# Side-chain changes in a minibinder against flagellar FliJ

The target was the bacterial flagellar protein FliJ.

Target sequence: MPFRYRLQKILDFRIRKKEEQLQNVRNAQALVLKIEGLIDRNNKEIATTRINMRQADFSMYEAYDNFLKHLYVKGEQLEADRQEAQKALEIEKDKLRELEKAVKVLEKHKERSREAYLEEEKQIELKRLSEVAIQKYFAKTKAQQEEELAEMLKNSQYSEGTDINEYLEYPDSDRNSTTNNNAG

Starting minibinder: MTEEEFKEAASEYLRLMEEAVEGDDPNFKDIFGFYVLQLALVIEEAQENGIDTEEIFERLAKVSDKYQEKTS

Folding the sequences together gives this model.
């Protein structure tokens, strides 16, 4: 009979949940990377604005300063968003680690269960072969005993009355023992 | 963790799993799945501490059989 793992449906469910959680980790990581890209772009815009301000007419300095203040506020907001996304990513990674542990526990148990199944099948087959060998032995031994008796009776016909004992009495001949089927 | 702590925690998770299977909660699949996860984590910790977990796996298999009957 093929091996059938009793907890296979649970194992399959856990593997599917692990794979779904891996996608959740990828999505959370993609968000962190997106925000990091926005921060880098904002920093470059700050640098460009500062260069342009140094080259601008004095009458434009207040406009440039107001725009720089806007970019700094935006940068602070983006860094707060990045920290929040990073916390979310770590939560999803922790969930993935738990699912990985659960899958490993069940996979190890499945392997032990498979090994136990194969060993049990081996023991059943060894017991079956042992029983066949015992039956063959008893059949052969009985046939040998019957052949020996037939030869003895044939030889007794040639013994012309010199045989002092003609009866065949065996006090316990009915002790034909049952074959011992103990596995061992 | 000690063998007593393991058996107590695992038995509580198995009890909650069996309650989910035998009850009428429409969310029993999610409840069962959550406690399977918790049980697997505590089994992993027990195995790291050299605790024999085979009895708990046998009880899990019996609860799993009941779950499969309800969901088939």

All structures and binding outcomes here were predicted by computation, and none was checked by experiment.

## Helices 2 and 3 around the target's Val105

Trial 1 made the change F57N in helix 3 of the starting binder, and the modelled interaction got weaker. Phe57 had rested against the target's Val105 and His109. With Asn57, the binder could not be placed reliably, so there were no new contacts to compare. A small polar amide probably could not cover the surface that the ring had covered.

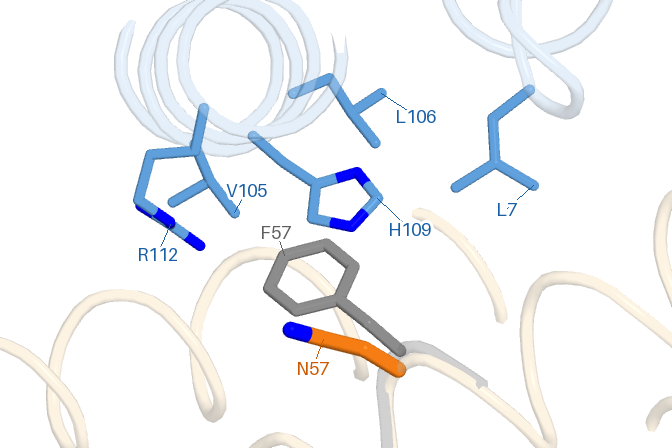
F57N laid onto the earlier pose, with the old side chain in gray, the new one in orange, and target residues Leu7, Val105, Leu106, His109 and Arg112 in blue. Each close-up shows one of several predicted models, with close polar atoms joined by dashes; the text follows the consensus of the predictions, so the two can differ.

Trial 2 introduced I43F in helix 2, giving a design expected to be a weaker binder than the start. Ile43 had also touched the target's Val105, whereas the Phe43 variant had no dependable binding arrangement. Both side chains are hydrophobic, which suggested a problem of shape, with a rigid ring fitting poorly where a smaller branched chain had sat.

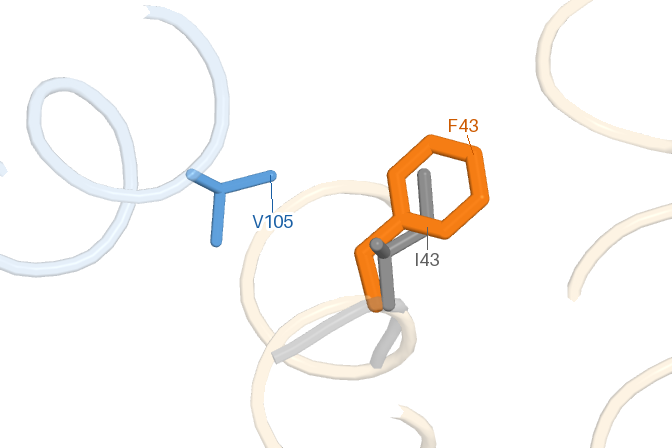
I43F laid onto the earlier pose, beside the target's Val105.

In trial 3, the change was F57T, and the modelled interface deteriorated. No trustworthy pose emerged to show what replaced the ring's contacts with the target's Val105 and His109. Threonine has a methyl group, but it is short and partly polar, and may have been unable to reach them.

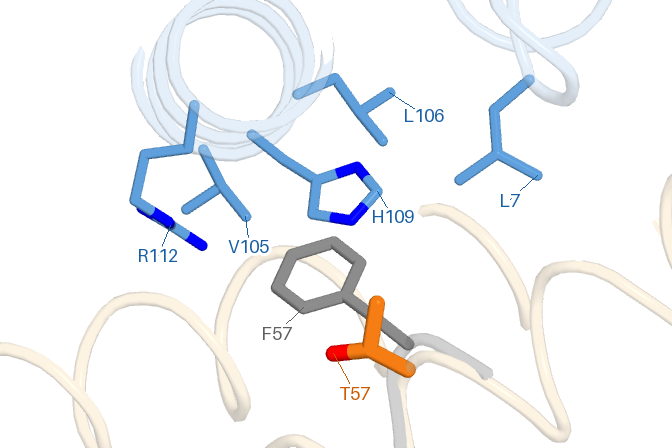
F57T superimposed on the earlier pose, with target residues Leu7, Val105, Leu106, His109 and Arg112.

Trial 4 tried F57Q, which also weakened the modelled interaction. Glutamine reaches farther than asparagine or threonine, yet the binder's placement was again uncertain. Length alone apparently did not make up for nonpolar contact with the target's Val105 and His109. The starting design remained the current lead.

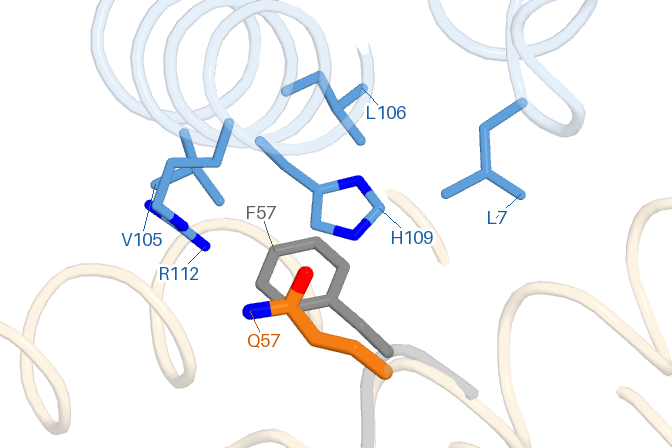
F57Q laid onto the earlier pose, among target residues Leu7, Val105, Leu106, His109 and Arg112.

## Helix 2 beside the target's Arg14

Trial 5 made the change L37Q in helix 2, and the modelled interaction got much stronger. Leu37 had only grazed the target's Arg14, Glu98, Leu99 and Ala102. Gln37 formed hydrogen bonds to Arg14 and to the backbone of Glu98, while lying against Leu99. Elsewhere, the binder's Val36 gained contact with the target's Ile10 and Arg14, and the binder's Ser64 also met Ile10.

An amide can both donate and accept hydrogen bonds, so glutamine probably satisfied polar groups that leucine could not, while linking two helical stretches of the target. L37Q was carried forward, and this variant became the current lead.

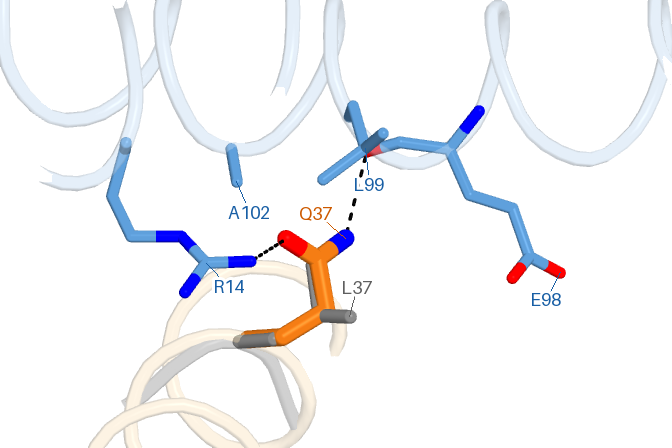
L37Q with target residues Arg14, Glu98, Leu99 and Ala102.

Trial 6 applied Q37F to that lead, and the modelled interface deteriorated sharply. Phe37 lay against the target's Arg14, Glu98, Leu99 and Ala102, but the hydrogen bonds of Gln37 were gone. The binder also gained contact between its Phe57 and the target's Leu7, and a hydrogen bond from its Gln68 to the backbone of the target's Arg6. That these gains did not compensate suggested that polar pairing at position 37 mattered more than surface coverage.

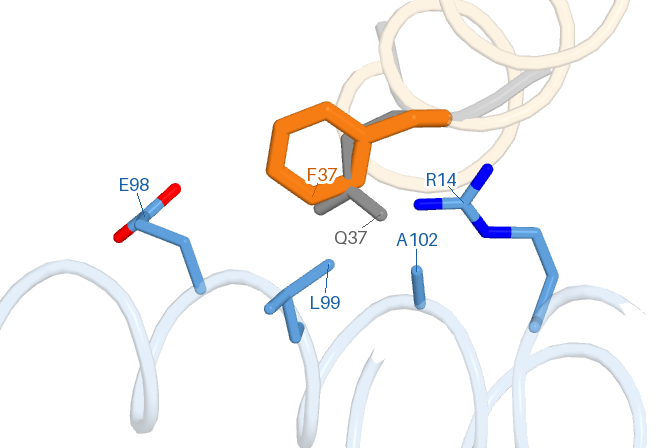
Q37F surrounded by the target's Arg14, Glu98, Leu99 and Ala102.

With V36Y in trial 7, the design was expected to be a much weaker binder than the current lead. Val36 had sat against the target's Ile10 and Arg14, whereas Tyr36 found no consistent partner, and the binder shifted on the target. Also lost were the backbone hydrogen bond from the binder's Gly33 to the target's Arg14, the contact of its Glu44 with the target's Val105, and the salt bridge from its Glu58 to the target's Arg6. Tyrosine was probably too bulky for the original arrangement.

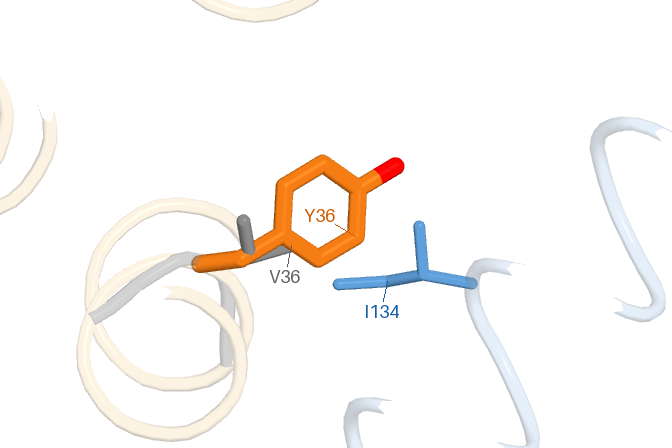
V36Y with the old binder laid onto the new pose, and the target's Ile134 drawn.

## The nonpolar face of helix 3

Trial 8 introduced F57Y, and the modelled interaction became much weaker. Tyrosine retained the ring that had met the target's Val105 and His109, yet the variant could not be positioned with confidence. The added hydroxyl may have lacked either room or a hydrogen-bonding partner.

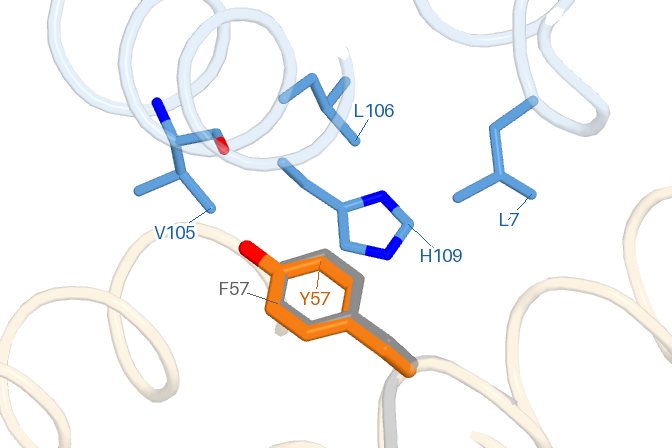
F57Y laid onto the earlier pose, with the target's Leu7, Val105, Leu106 and His109.

Trial 9 made the change L60Y, about one helical turn along, and the modelled interface deteriorated greatly. Leu60 had been in contact with the target's Leu7, while Tyr60 left the binding arrangement unresolved. A large ring with a polar tip plausibly disrupted a close fit between two aliphatic side chains.

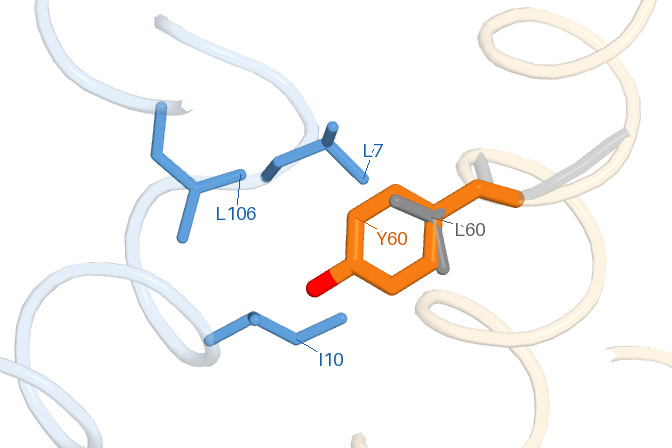
L60Y superimposed on the earlier pose, near target residues Leu7, Ile10 and Leu106.

## Facing the target's N-terminal stretch

The change in trial 10 was V36A, which made the modelled interaction much weaker. In place of the valine's contacts with the target's Ile10 and Arg14, there was no reliable pose to inspect. Together with V36Y, this suggested a narrow size preference at this helix 2 position, with alanine too small and tyrosine too large.

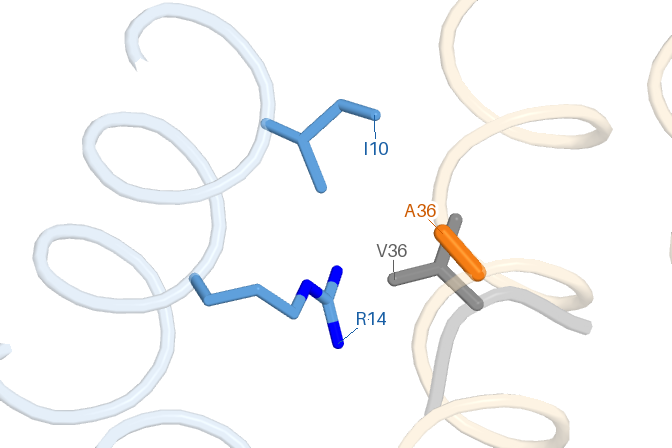
V36A beside the target's Ile10 and Arg14.

Trial 11 tried Q37N, and the result was expected to be a weaker binder than the current lead. Asn37 kept a hydrogen bond to the target's Arg14, but neither bonded to the backbone of Glu98 nor touched Leu99. The target's Val105 gained contact with the binder's Ala40 and lost it with the binder's Glu44. Asparagine carries the same amide on a chain one methylene shorter, so it probably could not span both partners. The setback was smaller than with phenylalanine, consistent with part of the polar pairing surviving.

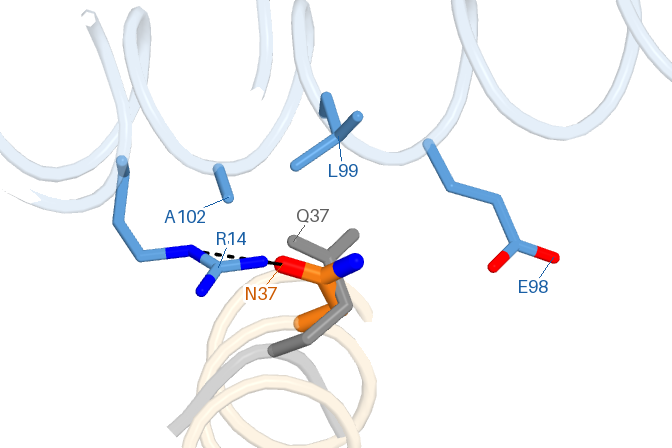
Q37N with target residues Arg14, Glu98, Leu99 and Ala102.

In trial 12, A61E was made in helix 3, and the modelled interface deteriorated severely. Ala61 had nestled against the target's Arg6, a loop residue. Glutamate can pair with arginine, but the Glu61 variant produced no credible pose. There may have been room for little more than a methyl group, and the binder's Glu58 and Asp65 already supplied negative charge around that arginine.

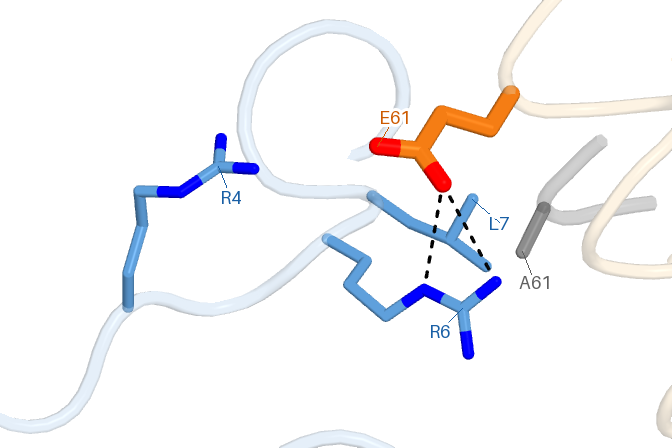
A61E near the target's Arg4, Arg6 and Leu7.

Trial 13 placed G33W in helix 2, yielding a design expected to be a far weaker binder. Gly33 had hydrogen-bonded through its backbone to the target's Arg14. Trp33 instead lay across the target's Ile10, Phe13 and Arg14, and the binder's Ala61 gained contact with the target's Leu7. However, the binder's Val36 lost touch with Ile10 and Arg14, and its Glu54 lost a salt bridge to the target's Arg112. The large indole seemed to make its contacts at the expense of better-fitting ones.

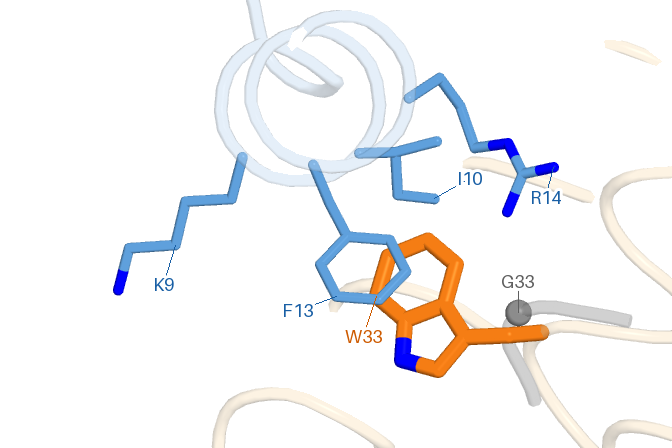
G33W with target residues Lys9, Ile10, Phe13 and Arg14.

## Along the target helix from Ala102 to His109

Trial 14 applied F57L to the current lead, which still carried only L37Q, and the modelled interaction got much weaker. Where Phe57 had covered the target's Val105 and His109, Leu57 left the binder without a well-defined placement. In this background, hydrophobic character alone appeared insufficient without the ring's broader surface.

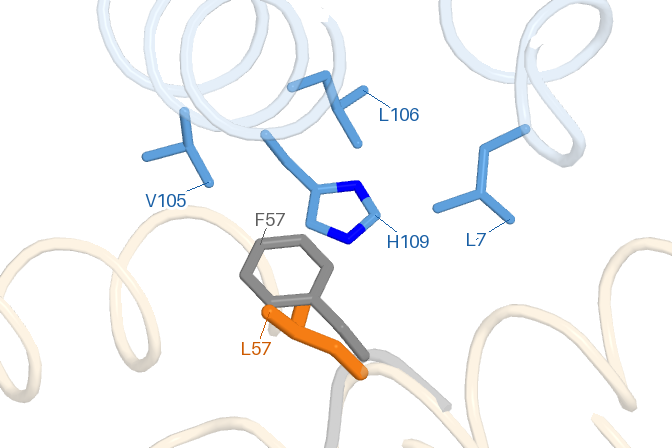
F57L laid onto the earlier pose, with the target's Leu7, Val105, Leu106 and His109.

Trial 15 introduced A40L in helix 2, and the modelled interaction got stronger. Ala40 had touched only the target's Ala102. Leu40 kept that contact and extended to the target's Arg14 and Leu106, although the binder's Gly33 lost its backbone hydrogen bond to Arg14. Leucine probably filled space that alanine had left open, burying enough nonpolar surface to outweigh that loss. The design carrying L37Q and A40L became the current lead.

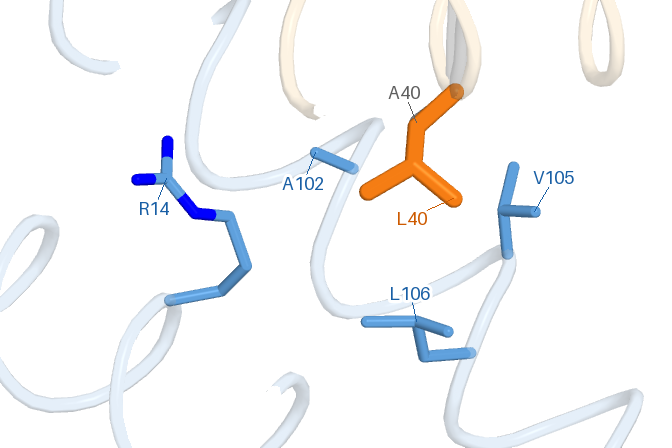
A40L among target residues Arg14, Ala102, Val105 and Leu106.

Trial 16 repeated F57L on this new lead, and the modelled interface was essentially unchanged in quality. Leu57 touched the target's His109 but not Val105, which the binder's Leu40 now contacted. Leu40 may therefore have covered for the missing ring, which would explain why the same change had been so costly in trial 14. With no clear gain, F57L was not carried forward.

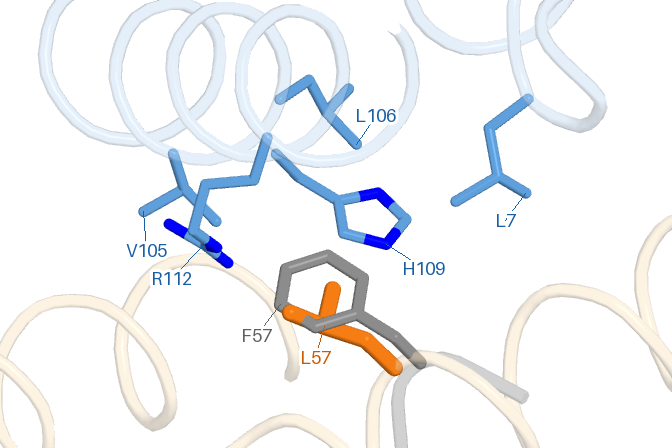
F57L with target residues Leu7, Val105, Leu106, His109 and Arg112.

## Helix 3 at the target's Arg6

Trial 17 made the change D65E, and the strength of the modelled interaction stayed about level. Like Asp65, Glu65 formed a salt bridge with the target's Arg6, suggesting that charge mattered more here than length. The binder's Val36 lost contact with the target's Ile10, at no evident cost. The current lead kept Asp65.

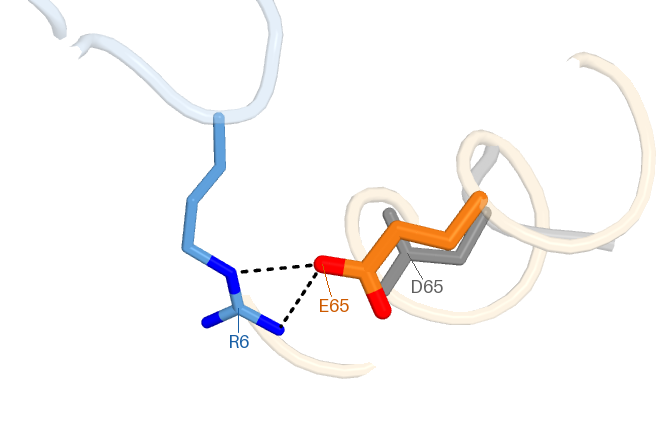
D65E beside the target's Arg6.

## The interface as a whole

The best design overall carried L37Q and A40L, and was expected to be a much stronger binder than the start.

Final sequence: MTEEEFKEAASEYLRLMEEAVEGDDPNFKDIFGFYVQQLLLVIEEAQENGIDTEEIFERLAKVSDKYQEKTS

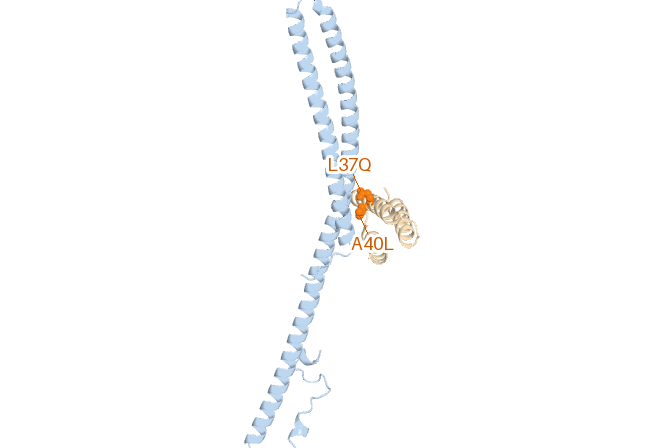
The final complex, with the target in pale blue, the binder in pale orange, and the side chains changed by L37Q and A40L as orange spheres.

On binder helix 2, the predictions favored glutamine at position 37, an amide long enough to hydrogen-bond to both the target's Arg14 and its Glu98 backbone. Around it they favored aliphatic side chains: valine at 36 against the target's Ile10, leucine at 40 against its Arg14, Ala102 and Leu106, and isoleucine at 43 against its Val105.

On helix 3, they favored phenylalanine at 57 over the target's Val105 and His109, with leucine comparable only when the binder also carried Leu40. Leucine at 60 suited the target's Leu7, while alanine at 61 and either acidic residue at 65 suited its Arg6. The binder's Glu54 and Glu58 formed salt bridges to the target's Arg112 and Arg6, respectively, but were never varied.

The predictions disfavored aromatic replacements at binder positions 33, 36, 37, 43 and 60, shorter side chains at 36 and 37, polar groups at 57, and glutamate at 61. Overall, they favored closely sized nonpolar side chains around a well-placed amide, with acidic residues meeting the target's flanking arginines.